# An antibody Fv against a Sphingomonas CcdB family protein

The target was a CcdB family protein from Sphingomonas sp., a relative of the bacterial toxins that poison DNA gyrase.

Target sequence: MAQFDAVKLRSGEFVVVLQSDLVDYLPTRLVAPLVPIDEAPSKVDRLNPIVTIDGRQYLIAVHLAATVPARQIGPTEMMLRDYDFMIKAALDILISGF

Starting Fv: VH: QVQLVQSGAEVKKPGSSVKVSCKASGGSFRKNIISWVRQAPGQGLEWMGGILPINGTTNYAQKFQGRVTITADESTSTAYMELSSLRSEDTAVYYCARHSYFGDDDPSIWGQGTMVTVSS VL: DIQMTQSPSTLSASVGDRVTITCRASRDVSPWLAWYQQKPGKAPKLLIYLASKLQSGVPSRFSGSGSGTEFTLTISSLQPDDFATYYCQQLLAGPPFTFGGGTKVEIK

The site combined a loop at K43–L47 with the stretch from D82 to F98, which was largely helical and ended the sequence shown. Antibody residues are marked HC (heavy chain) or LC (light chain), and unmarked residues belong to the target. Numbering runs sequentially along each chain.

All structures and binding effects here were computed, and none was measured. Each variant was made from, and compared with, the incumbent, meaning the best design up to that point.

## Around F98 and the light-chain edge

HC I33R + LC L50Y was a predicted setback for binding, and the starting design remained the incumbent. HC I33 had rested against F98, and LC L50 against V44. The variant had no reliable pose, so its contacts were unknown. A long, charged arginine or a bulkier tyrosine could have disturbed these nonpolar contacts.

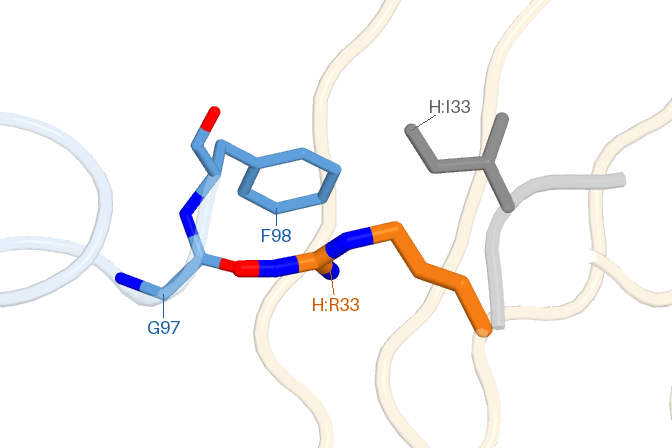
HC I33R near G97 and F98, with the old side chain in gray, the new one in orange and target residues in blue. Each close-up shows one of several predicted models, with close polar atoms joined by dashes; only those that persist from model to model count as bonds in the text.

Under LC R27N + LC F97V, the modelled interaction was essentially unaffected, and the pair was not kept. LC R27 had formed a salt bridge with D84 and a hydrogen bond to the D82 backbone, and lay against F85. Asparagine retained only the F85 contact. Valine no longer reached F98 as LC F97 had, and HC N55 lost its hydrogen bond to the S96 backbone. These contacts appeared dispensable in this setting.

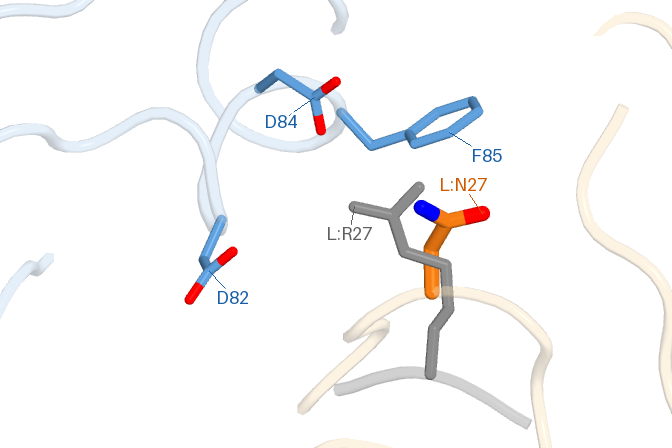
LC R27N beside D82, D84 and F85.

The model suggested that HC L52V left affinity lower than before, so leucine stayed. It had covered G97 and F98, whereas the valine variant could not be placed with confidence. Valine is also hydrophobic, so its shorter reach or its branching next to the backbone was the likelier problem.

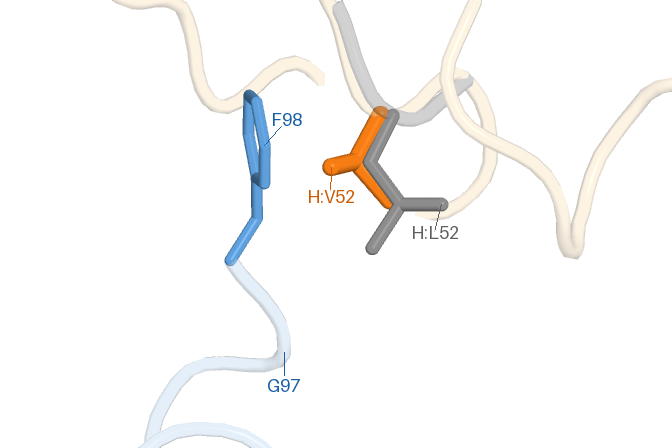
HC L52V near G97 and F98, with the variant laid onto the earlier design's pose.

## The final helix and the R46 loop

According to the prediction, HC T57N + LC A93K made the binder better at holding the target, and it became the incumbent. HC N57 exchanged threonine's contact with F98 for a hydrogen bond to the S96 backbone. LC A93 had touched R46 and A89, while the longer lysine lay along F85 and formed a salt bridge with D92. Lysine plausibly suited this helix by offering a nonpolar stem and a positive tip, although the mutations were not tested separately. The salt bridge between HC D105 and K43 disappeared.

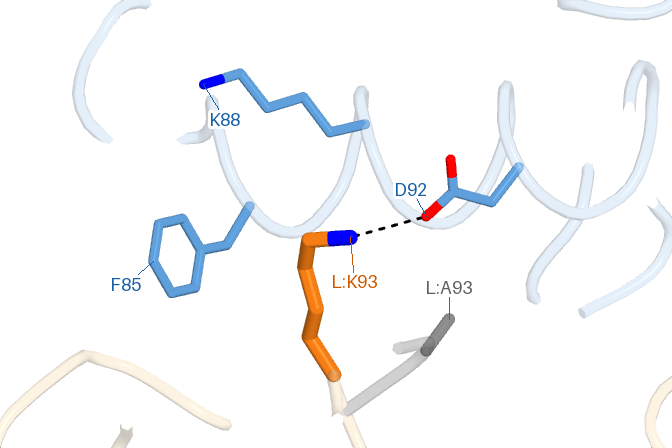
LC A93K with F85, K88 and D92, with the old binder laid onto the new pose.

HC I51L + HC N57L was expected to bind far more weakly than the incumbent and was discarded. HC I51 had only grazed F98, and HC N57 had bonded to the S96 backbone. No dependable pose emerged. A leucine side chain could not supply that hydrogen bond, but the change at HC 51 might also have shifted the CDR-H2 loop.

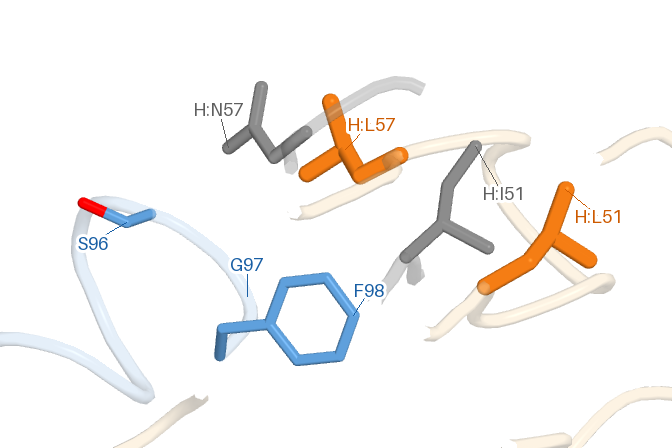
HC N57L and HC I51L near S96, G97 and F98.

Introduced into this binder, HC Y101W was a predicted improvement and was carried forward. In the incumbent, the tyrosine had lain against G97 and F98, while the tryptophan settled against R46. Its broad indole ring is well suited to an arginine side chain, which may explain the gain from this single mutation.

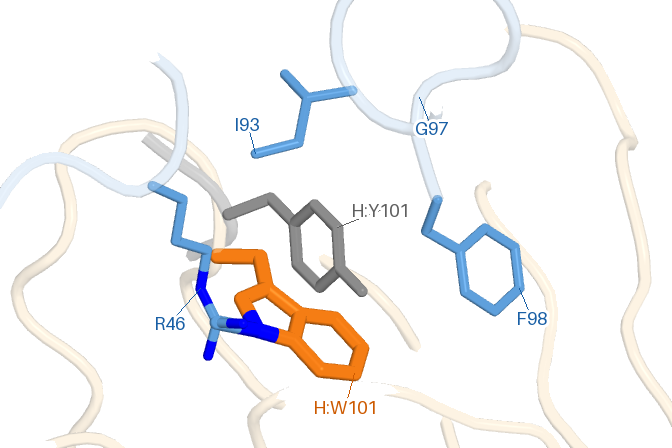
HC Y101W among R46, I93, G97 and F98.

With HC D105S + LC L91G, the computed interaction was strongly disfavoured, and the incumbent stood. HC D105 no longer had a steady partner on the target, while LC L91 had bonded to R46 through its own backbone. The variant's pose was uncertain. Glycine retains the atoms for that bond, but its flexibility and lack of a side chain may have loosened the loop presenting them.

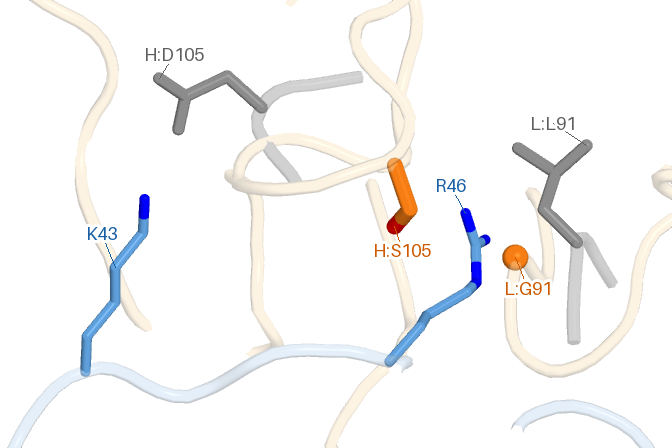
LC L91G and HC D105S near K43 and R46.

## The D82–M86 patch and the interface margins

The model put affinity far lower after HC G50F + LC R27W, which was rejected. HC G50 had just brushed F98, and LC R27 had paired with D84 and leaned on F85. No trustworthy pose was found. Since an earlier variant had tolerated losing that salt bridge, added bulk was the more plausible cause, perhaps where phenylalanine replaced glycine beside F98.

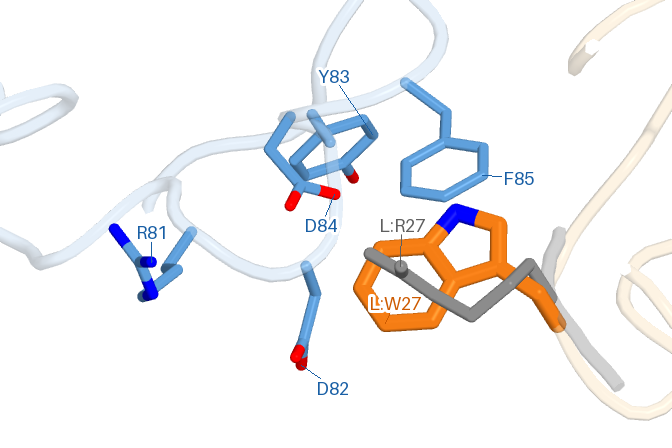
LC R27W near R81, D82, Y83, D84 and F85, with the variant laid onto the earlier design's pose.

HC D105N was predicted to make the binder no better or worse at holding the target, and aspartate was retained. Neither side chain made a lasting target contact. The negative charge therefore seemed to matter little by this stage, despite its original pairing with K43.

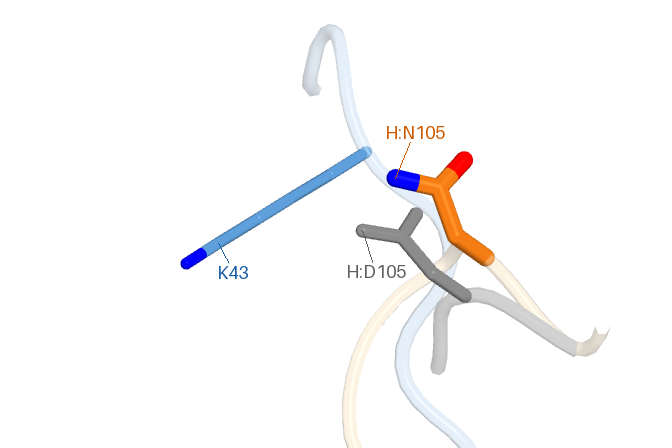
HC D105N in the vicinity of K43.

LC D28I + LC G94S rendered the binder stronger in the prediction and became the new incumbent. LC D28 had touched M86, whereas isoleucine sat against D82 and Y83. LC S94 skimmed F98, where glycine had made no steady contact. Elsewhere, HC W101 gained a hydrogen bond to the G97 backbone and LC L92 reached A89. Removing a negative charge near D82 and D84 while adding nonpolar surface may have helped, but the serine could also have contributed by steadying CDR-L3.

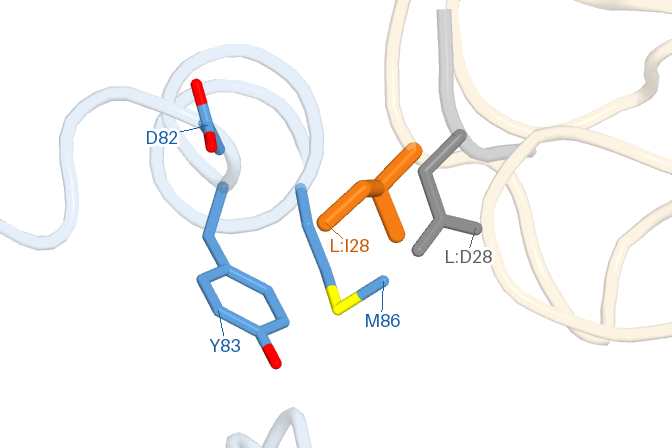
LC D28I beside D82, Y83 and M86.

HC N57T + LC A51T was a neutral change for computed binding and was not adopted. The restored threonine kept the hydrogen bond to the S96 backbone and also touched F98, as did LC F97. Neither residue at LC 51 engaged the target steadily. HC 57 thus seemed to accept either small polar side chain, hinting that the earlier gain owed more to LC A93K.

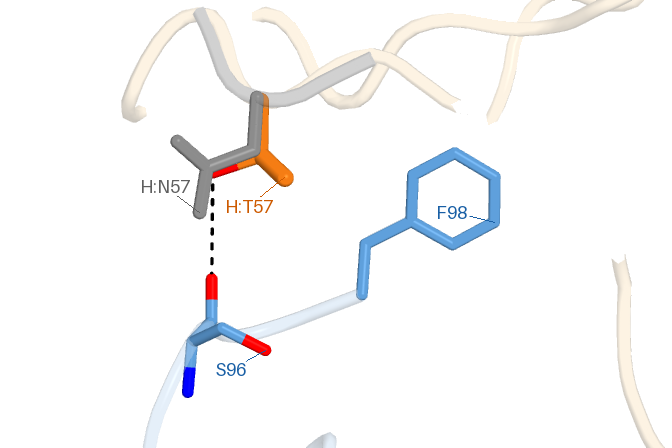
HC N57T next to S96 and F98.

## The CDR3 loops and their neighbours

Under HC F102L + LC S30E, the predicted interaction was about the same, leaving the incumbent in place. Leucine met I93 as phenylalanine had, suggesting that this contact did not need an aromatic ring. LC 30 only brushed M86 as either serine or glutamate. LC L92 lost touch with A89, and LC K93 with K88, at no evident net cost.

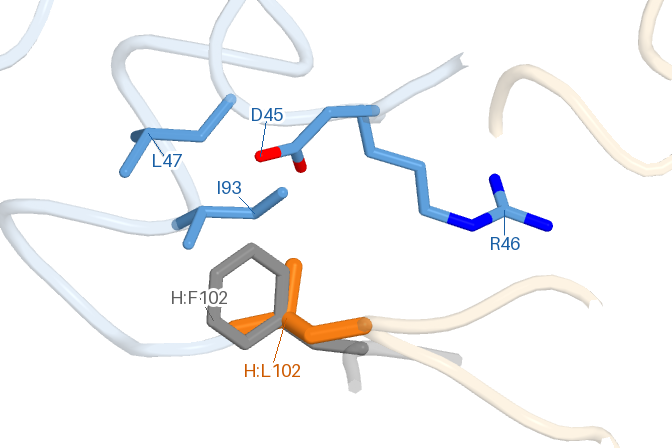
HC F102L with D45, R46, L47 and I93.

The model suggested that HC W101E + LC L92V lowered affinity, and the pair was dropped. HC W101 had by then spanned R46, I93 and F98, bonding to R46 through its own backbone and also to the backbone of G97. Glutamate replaced all this with a salt bridge to R46. LC V92 kept M86 but gave up leucine's contacts with F85 and A89. LC P31 and LC L50 also left V44. The new charge pair apparently could not repay the lost packing.

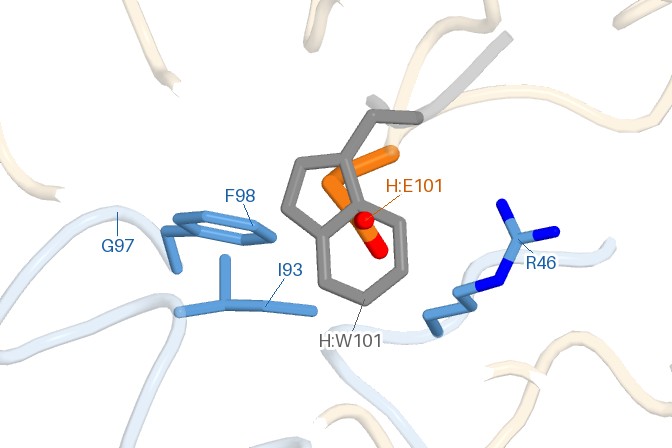
HC W101E among R46, I93, G97 and F98.

According to the prediction, HC N59F + LC L91W made the binder much worse at holding the target, so it was set aside. HC F59 still touched F98 but lacked asparagine's hydrogen bond to that residue's backbone. LC W91 preserved the backbone bond to R46 and added packing there. HC L52 and HC W101 both lost their hold on G97, although HC N55 gained a bond to its backbone. The larger rings may have displaced the target's tail.

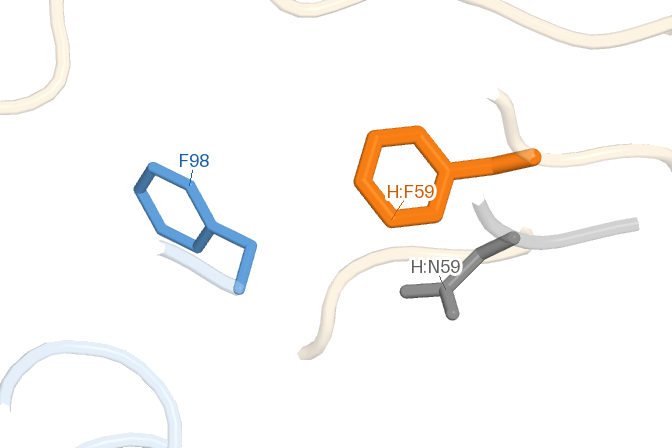
HC N59F beside F98.

HC N57Q + LC S94R was expected to render the binder far weaker and was not kept. Glutamine touched F98 but lost asparagine's bond to S96. Where serine had only skimmed F98, arginine lay against D92 and F98, formed a salt bridge with D92 and bonded to the F98 backbone. Contacts of LC P31 with V44, LC L92 with A89 and LC K93 with K88 vanished. The contacts did not readily explain so large a drop, though crowding by the longer side chains was possible.

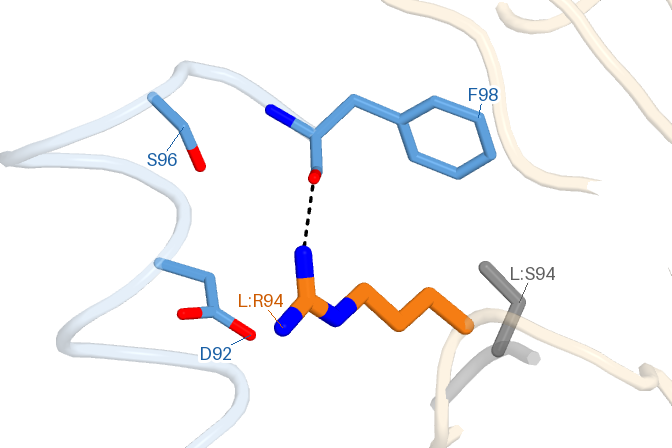
LC S94R with D92, S96 and F98.

Introduced alone, LC L92M was neutral for modelled binding, and leucine stayed. Methionine kept F85 and M86 but not A89. Nearby, LC W32 gained contact with D45 and LC F97 with F98, while LC P31 and LC L50 left V44. A similarly sized hydrophobic side chain appeared sufficient here.

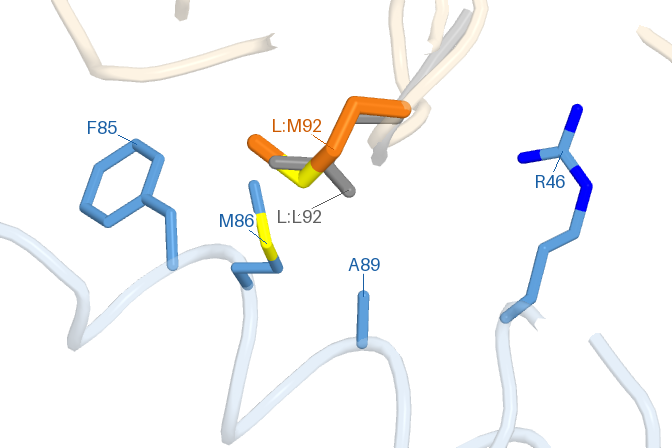
LC L92M among R46, F85, M86 and A89.

## CDR-H2 and the target's tail

With HC G50D + HC N55S, the interaction was heavily disfavoured in the prediction, and the incumbent was unchanged. HC G50 had sat at the edge of F98, and HC N55 had bonded to the S96 backbone. The variant's placement was unresolved. Serine might have been too short for that bond, but an earlier variant had tolerated its loss, so a charged side chain in the glycine's space was the stronger suspect.

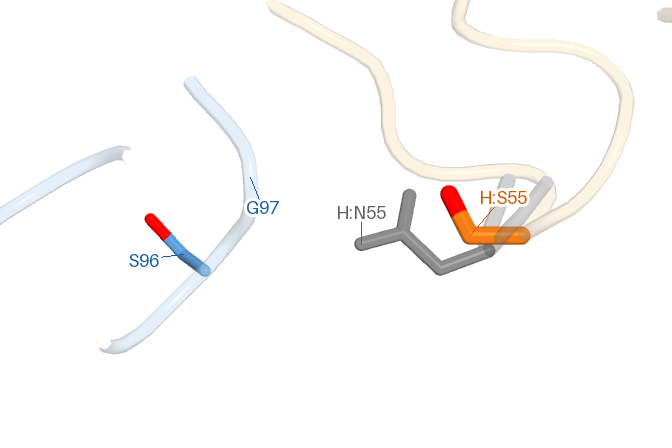
HC N55S near S96 and G97, with the variant laid onto the earlier design's pose.

The model left affinity far lower with HC L52I + LC P31F, which was also discarded. Isoleucine kept F98 but lost G97, and phenylalanine failed to replace proline's contact with V44. HC N59 lost its bond to the F98 backbone, and LC L50 left V44. Like valine before it, isoleucine branches next to the backbone and may have fitted poorly, though removing the proline could equally have reshaped CDR-L1.

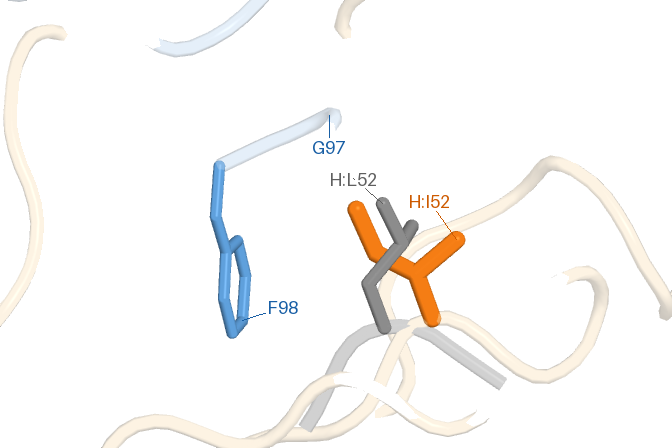
HC L52I against G97 and F98.

## The complete interface

The best design overall carried HC T57N + HC Y101W + LC D28I + LC A93K + LC G94S. Its predicted binding was far better than that of the start, and its interface was modelled with confidence.

Final Fv: VH: QVQLVQSGAEVKKPGSSVKVSCKASGGSFRKNIISWVRQAPGQGLEWMGGILPINGNTNYAQKFQGRVTITADESTSTAYMELSSLRSEDTAVYYCARHSWFGDDDPSIWGQGTMVTVSS VL: DIQMTQSPSTLSASVGDRVTITCRASRIVSPWLAWYQQKPGKAPKLLIYLASKLQSGVPSRFSGSGSGTEFTLTISSLQPDDFATYYCQQLLKSPPFTFGGGTKVEIK

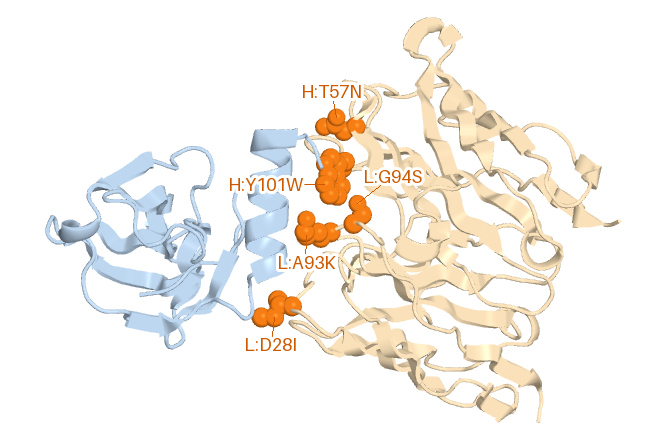
The whole final complex, with the target in pale blue, the binder in pale orange and side chains that differ from the start as orange spheres.

## What the predictions favoured

Around the S96–F98 tail, the predictions favoured nonpolar cover from HC I33 and HC L52, with small polar side chains at HC 55, 57 and 59 bonding to the target's backbone. At R46 they favoured tryptophan at HC 101, alongside the backbone bond from LC L91. Either phenylalanine or leucine at HC 102 served for I93.

On the light chain, the preferred arrangement placed isoleucine at LC 28 by Y83, leucine or methionine at LC 92 against F85 and M86, and lysine at LC 93 reaching D92. LC P31, LC W32 and LC L50 covered V44. The charges at LC 27 and HC 105 seemed optional.

The changes to avoid were valine or isoleucine at HC 52, bulk or charge at HC 50, longer side chains at HC 57 and LC 94, and large size changes at LC 91. Most of these warnings came from paired mutations and remained tentative. A new salt bridge did not ensure better predicted binding when the surrounding fit was lost.